# Tuning a nanobody against a DUF4325 domain

The target is a DUF4325 domain-containing protein from Oceanospirillaceae, and the binder is a nanobody (VHH). All structures and outcomes here are computed rather than measured, and real binding may differ.

Target sequence: MKTYKMQEIFGIVCGDGTKALTFLKDCVLPSLQEKNSTVFDFEGVRVLSSSFSNALFGNLIINEGKSALTQIRFVNTSSLVQSEIKSGITLGLSKHSMKWHSEAITA

Starting design: DVQLVESGGGLVQPGGSLRLSCAASESISDNSAMAWYRQGPGEQRELVAVIILSDFKIYADSVKGRFTISRDNAKNMVYLLMSNLRPEDTAVYYCNRFGRDPWGQGTQVTVSS

The two are predicted to dock like this:
Amino acid sequence: MKTYKMQEIFGIVCGDGTKALTFLKDCVLPSLQEKNSTVFDFEGVRVLSSSFSNALFGNLIINEGKSALTQIRFVNTSSLVQSEIKSGITLGLSKHSMKWHSEAITA
Amino acid sequence: DVQLVESGGGLVQPGGSLRLSCAASESISDNSAMAWYRQGPGEQRELVAVIILSDFKIYADSVKGRFTISRDNAKNMVYLLMSNLRPEDTAVYYCNRFGRDPWGQGTQVTVSS
Repeated sequence: MKTYKMQEIFGIVCGDGTKALTFLKDCVLPSLQEKNSTVFDFEGVRVLSSSFSNALFGNLIINEGKSALTQIRFVNTSSLVQSEIKSGITLGLSKHSMKWHSEAITA
Repeated sequence: DVQLVESGGGLVQPGGSLRLSCAASESISDNSAMAWYRQGPGEQRELVAVIILSDFKIYADSVKGRFTISRDNAKNMVYLLMSNLRPEDTAVYYCNRFGRDPWGQGTQVTVSS
């Protein structure tokens, strides 16, 4: 299990989508591919921008699909943070579905 | 250690309905994921539905529109309402938090005429 303290990494406002994407690539995806559960701890985080959430959680779902949702946990989330997380996941599901339907048609 | 116990399975005709229940030994946070999996004869265990955060529900395409996951925090229960059941839904159904051991005994659903 790997816990990320999001305020310590990104600050009170998680707003930088470029940093979010780098974090996904360098930390989150390798940990999940090694079958490590991941916890995102949002204590002290007031808000996520849509660009941050899309970059991190949207791309997580695009890469790993909906099965990754059982391998990650979100703790200490305000309603504003939860709303942005849901929005990013929804976008990722939409884009993964396009990719997924293409693969299903050819298989 | 949270124990999860599945129930509500049975034999049902195609087009029928069943409600599966998952009883948790302790309260489970709304922020924790809860999921239903199934394993058909000779098949690998597959994700069927997951509920995350408050009530954000995600389904496998094979069951979307026919199955509904829900939770009742007052009773420490998670449910899977299955409608318009088909023979290919025949499986042992499991609830799980992390998609890995330990797994419960599961509950058998058999869809057959």

Residues are numbered sequentially along each chain, without an antibody numbering scheme.

The starting design lays its second binding loop, CDR2, across two target helices and a neighboring strand. Binder V50, I52 and I58 gather around target L69, while binder L53 and F56 rest on the helix carrying target K86. Target K66 meets binder L47, hydrogen bonds to the backbone of binder Y59 and forms a salt bridge with binder D61.

Nearby, framework Y37 hydrogen bonds to target T70. In CDR3, F98 and R100 hydrogen bond to target Q71, and R97 lies close to another positive charge, target R73. Each mutant is made from, and compared with, the best design so far, called the working design.

## 1. A33→V/I58→D

Binder A33, in CDR1, grazes target L69 and T70, while binder I58 lies against target K66, L69 and L93. The mutant ranks far worse and is dropped.

No reliable bound arrangement emerges. A plausible cause is the cost of stripping water from aspartate to place it against two leucines, although valine could also contribute.

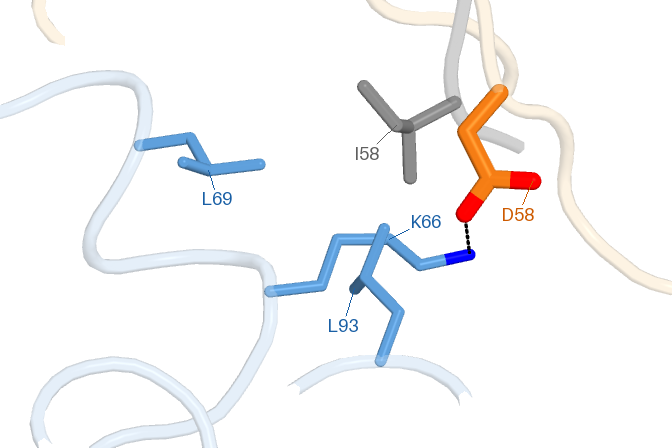
I58→D beside target K66, L69 and L93, with the old side chain gray, the new one orange and target residues blue. Dashes in these pictures mark polar contacts in a single prediction; a bond that most other predictions lack is treated as absent in the text.

## 2. L53→D/F98→S

Binder L53 nestles among target F74, Q82, I85 and K86. Binder F98 leans on target R73 and hydrogen bonds through its backbone to target Q71. Predicted binding is far weaker, so the starting design stays.

The mutant cannot be placed with confidence. Aspartate probably suits the largely nonpolar surroundings of position 53 poorly, but this pair alone cannot separate the substitutions.

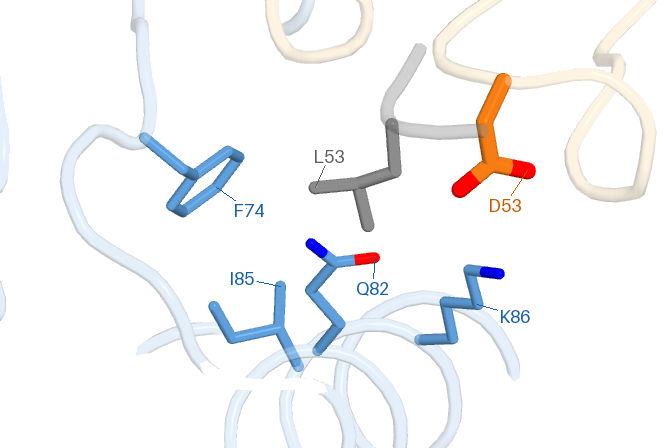
L53→D laid onto the earlier design's pose, with target F74, Q82, I85 and K86.

## 3. F98→S

The phenylalanine touching target Q71 and R73 is now replaced on its own. This ranks better and becomes the working design.

Binder S98 keeps the backbone hydrogen bond to target Q71 and gives up the packing on R73. A small polar residue may be easier to accommodate at this polar edge. The result also points to L53→D as the likely problem in the previous mutant.

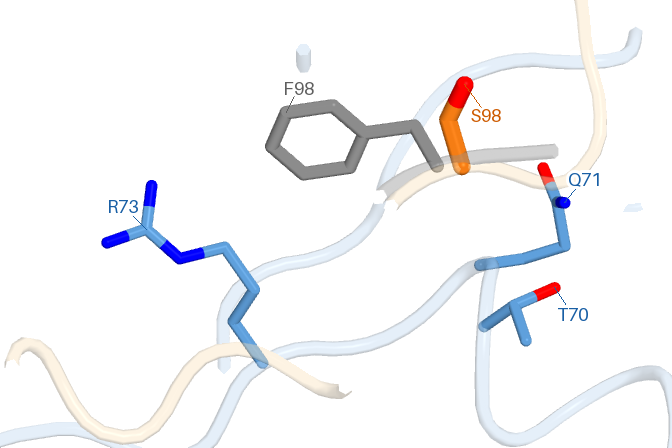
F98→S with target T70, Q71 and R73.

## 4. S32→Y/G99→D

Binder S32 sits against target R73, and binder G99 brushes target T70 and Q71. Together the substitutions are computed to be favorable, and both are carried forward.

Binder Y32 still meets target R73, while binder D99 lightly touches target S37 and T70. Binder N31 gains contact with target V75, and binder S98 loses its backbone hydrogen bond. Tyrosine may offer arginine a broader surface, and aspartate may offset nearby positive charge, but neither can be credited alone.

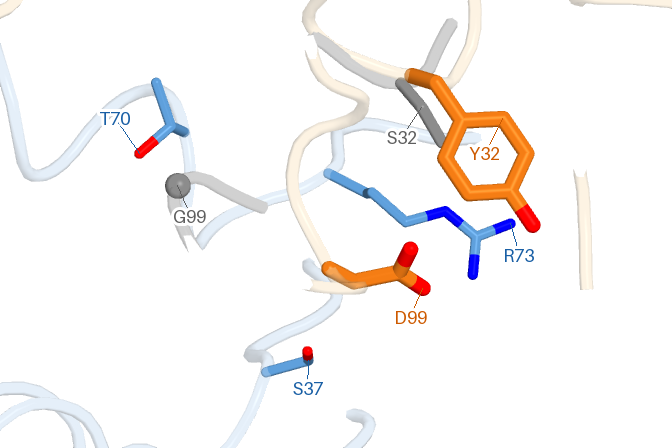
S32→Y/G99→D with target S37, T70 and R73, the old binder laid onto the new pose.

## 5. Y32→F/S98→I

Binder Y32 contacts target R73, and binder S98 now rests on target T70. The pair is predicted to be strongly deleterious and is set aside.

There is no dependable pose to inspect. Both substitutions remove a hydroxyl near polar target residues, and isoleucine adds branched bulk, so either could be responsible.

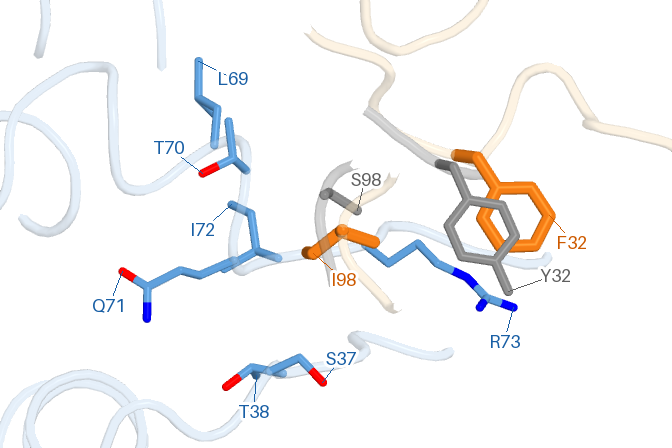
Y32→F/S98→I near target residues including S37, T70, Q71 and R73.

## 6. V50→G

In the working design, V50 makes only glancing contact with target L69 and T70. Removing its side chain ranks worse, and valine stays.

Glycine holds no consistent target contact, and binder I58 loses its packing against target L93. Valine may therefore help support the shape of CDR2, a role its own light contacts would not reveal.

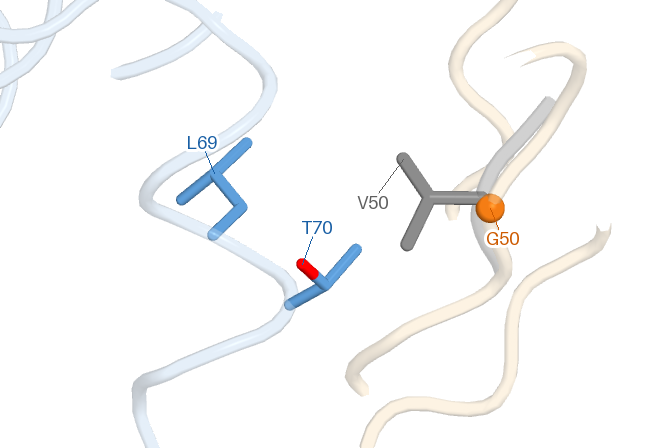
V50→G with target L69 and T70.

## 7. V50→Q/F56→Q

Binder V50 skims target L69 and T70, and binder F56 lies across target K86 and I89. Two glutamines here are computed to be highly unfavorable, and neither is kept.

The prediction settles on no convincing complex. Polar amides probably substitute poorly for hydrocarbon surfaces here, though each position's share of the loss is unknown.

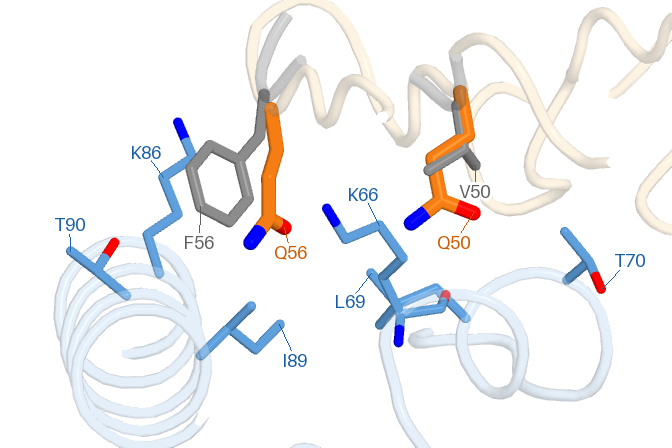
V50→Q/F56→Q laid onto the earlier design's pose, near target residues including L69, T70, K86 and I89.

## 8. L53→M

Binder L53 occupies the site formed by target F74, Q82, I85 and K86. Methionine is predicted to be roughly neutral, and the working design keeps leucine.

The new side chain reaches the same partners. Being flexible, nonpolar and similar in volume, it can presumably fill the space much as leucine does.

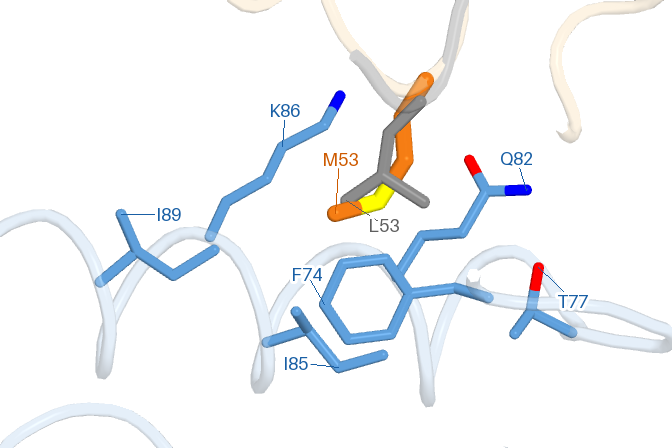
L53→M among target residues including F74, Q82, I85 and K86.

## 9. F56→Y

This substitution adds a hydroxyl to the binder ring that rests on target K86 and I89. Predicted binding is weaker, so phenylalanine remains.

Tyrosine preserves that packing and adds hydrogen bonds to target T90, including its backbone. The contacts alone do not explain the decline. Possibly the new bonds fail to repay the cost of taking the hydroxyl out of water.

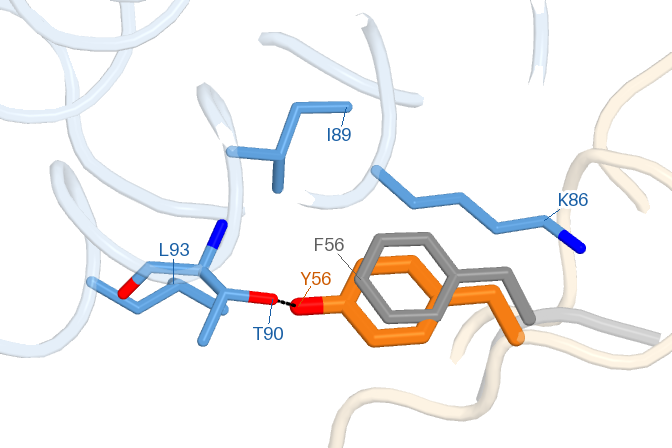
F56→Y with target K86, I89, T90 and L93.

## 10. S98→V

Binder S98 sits against target T70. With valine in its place the design ranks worse, and serine is retained.

Valine makes only faint contact with target S37 and T70. Since serine also outranks phenylalanine, this position seems to prefer a small polar side chain to a hydrophobic one.

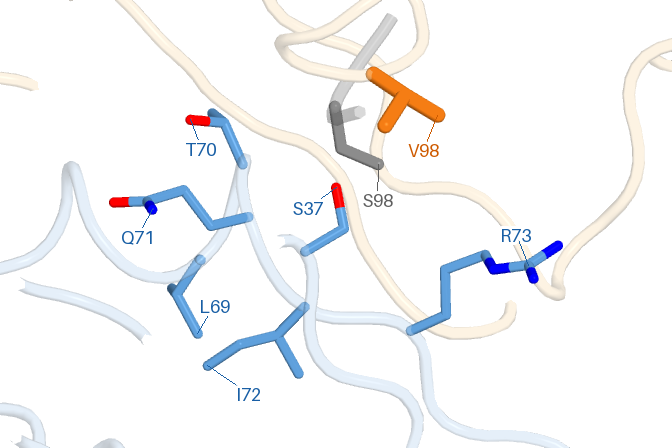
S98→V near target residues including S37, T70 and Q71.

## 11. N31→W/Y59→F

Binder N31 touches target V75, and binder Y59 hydrogen bonds through its backbone to target K66. The combination is computed to be unfavorable and is not adopted.

Binder F59 keeps the backbone bond, which needs no side-chain hydroxyl, but binder W31 finds no lasting partner. That casts suspicion on tryptophan, without excluding a cost at position 59.

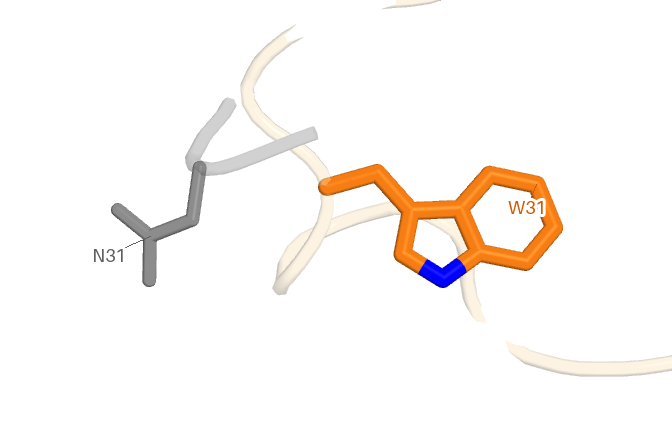
N31→W, the old binder laid onto the new pose, with no target residue close enough to be drawn.

## 12. L53→I

The binder leucine contacting target F74, Q82, I85 and K86 is exchanged for its isomer. The substitution is predicted to be deleterious, and leucine stays.

Isoleucine touches the same residues, but the working design's salt bridge between binder D55 and target K86 disappears. Unlike leucine and methionine, isoleucine branches right next to the backbone, which may nudge the loop out of position.

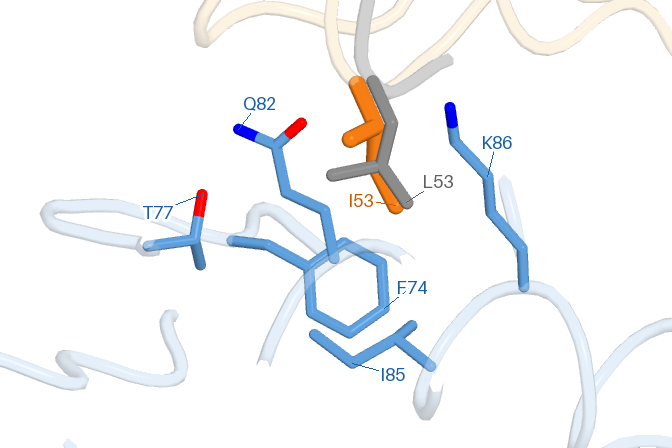
L53→I with target F74, T77, Q82, I85 and K86.

## 13. I58→R/D99→E

Binder I58 presses on target K66, L69 and L93, while binder D99 just reaches target S37 and T70. This mutant ranks far worse and is discarded.

Its placement on the target is uncertain. Arginine would bring positive charge beside a lysine and two leucines, making it the likelier cause. Both charges tried at binder position 58 accompany large losses, though neither is tested alone.

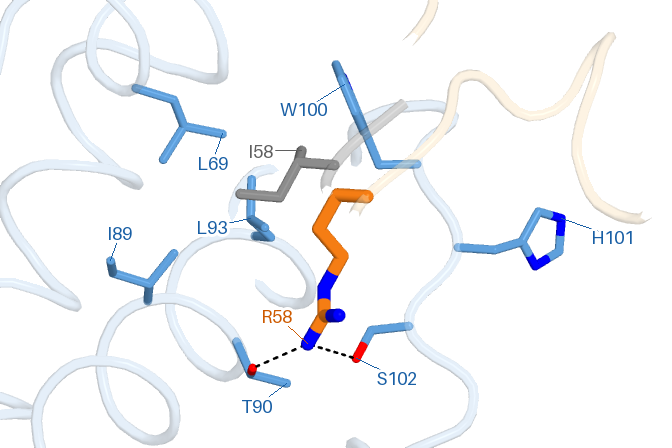
I58→R near target residues including L69, I89, T90 and L93.

## 14. L53→G

Here the binder side chain facing target F74, Q82, I85 and K86 is reduced to a hydrogen. Predicted binding is much weaker, leaving the working design unchanged.

No trustworthy pose remains. Glycine presumably empties the site and loosens the loop, which suggests that binder L53 is an anchor.

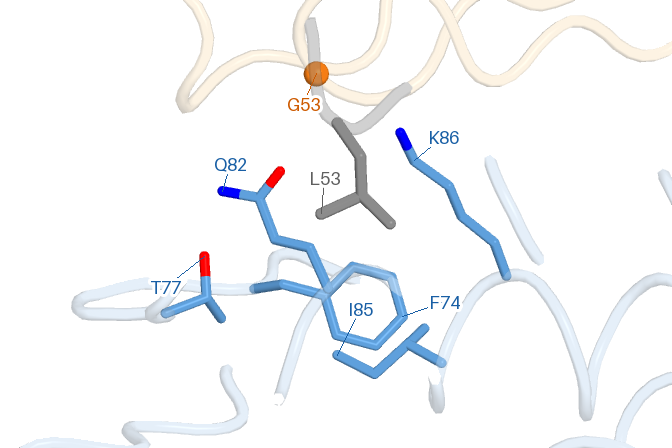
L53→G laid onto the earlier design's pose, with target F74, T77, Q82, I85 and K86.

## 15. A33→P

Binder A33 has only marginal contact with target L69 and T70. Proline is predicted to be beneficial and joins the working design.

Binder P33 and V50 both now pack against target T70, and binder N31 gains a hydrogen bond to target R73. Proline's ring restricts the backbone while adding compact nonpolar surface, so it may hold CDR1 in a shape that suits the target.

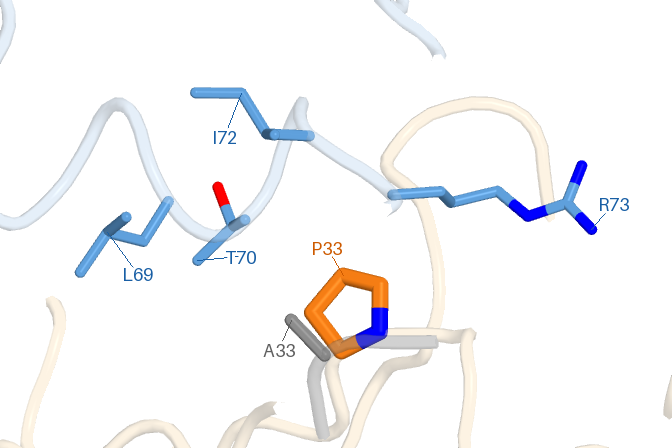
A33→P with target L69, T70, I72 and R73.

## 16. F56→L

Binder F56 spans target K86 and I89. Leucine in its place ranks far worse, so phenylalanine is kept.

Leucine still touches both residues, while binder N31 loses its hydrogen bond to target R73. These contacts hardly account for so large a drop. The broad, flat ring may seat the binder in a way the smaller side chain cannot.

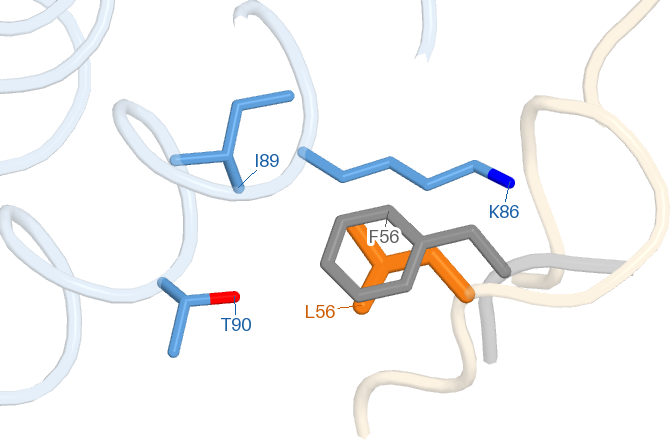
F56→L with target K86, I89 and T90.

## The final design and what the target wants

The best design is mutant 15, which carries S32→Y/A33→P/F98→S/G99→D relative to the start. It ranks far better than the starting design, and its interface is predicted with confidence.

Final design: DVQLVESGGGLVQPGGSLRLSCAASESISDNYPMAWYRQGPGEQRELVAVIILSDFKIYADSVKGRFTISRDNAKNMVYLLMSNLRPEDTAVYYCNRSDRDPWGQGTQVTVSS

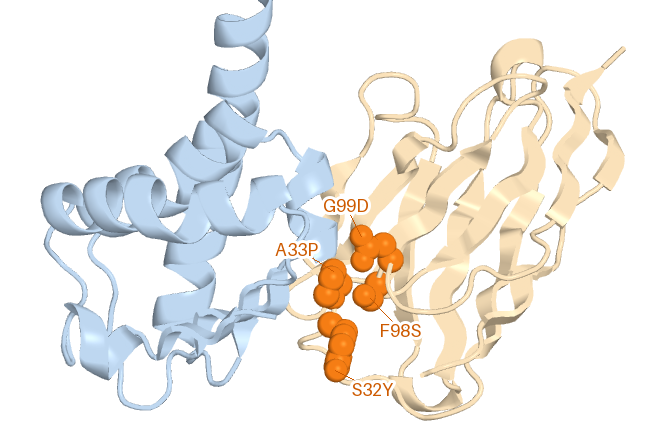
The whole final complex, with the target pale blue, the binder pale orange and side chains that differ from the start as orange spheres.

The predictions favor keeping a hydrophobic CDR2 at the heart of the interface. Binder position 53 does best with leucine or methionine against target F74 and I85, and position 56 with phenylalanine over target K86 and I89. Binder V50, I52 and I58 cover target L69. Around this core, binder D55 and D61 form salt bridges with target K86 and K66, respectively, and the backbone of binder Y59 also holds that K66.

In CDR1, the predictions favor P33 against target T70, with binder N31 and Y32 meeting target R73. In CDR3 they favor a small polar serine at position 98. Support for binder Y32 and D99 comes only as a pair.

The predictions argue against charge, glycine or branching next to the backbone at binder position 53, glycine at 50, tyrosine or leucine at 56, hydrophobic bulk at 98 and probably charge at 58. Across this surface, they favor side chains of well-matched shape, and an extra hydrogen bond does not by itself make a design rank better.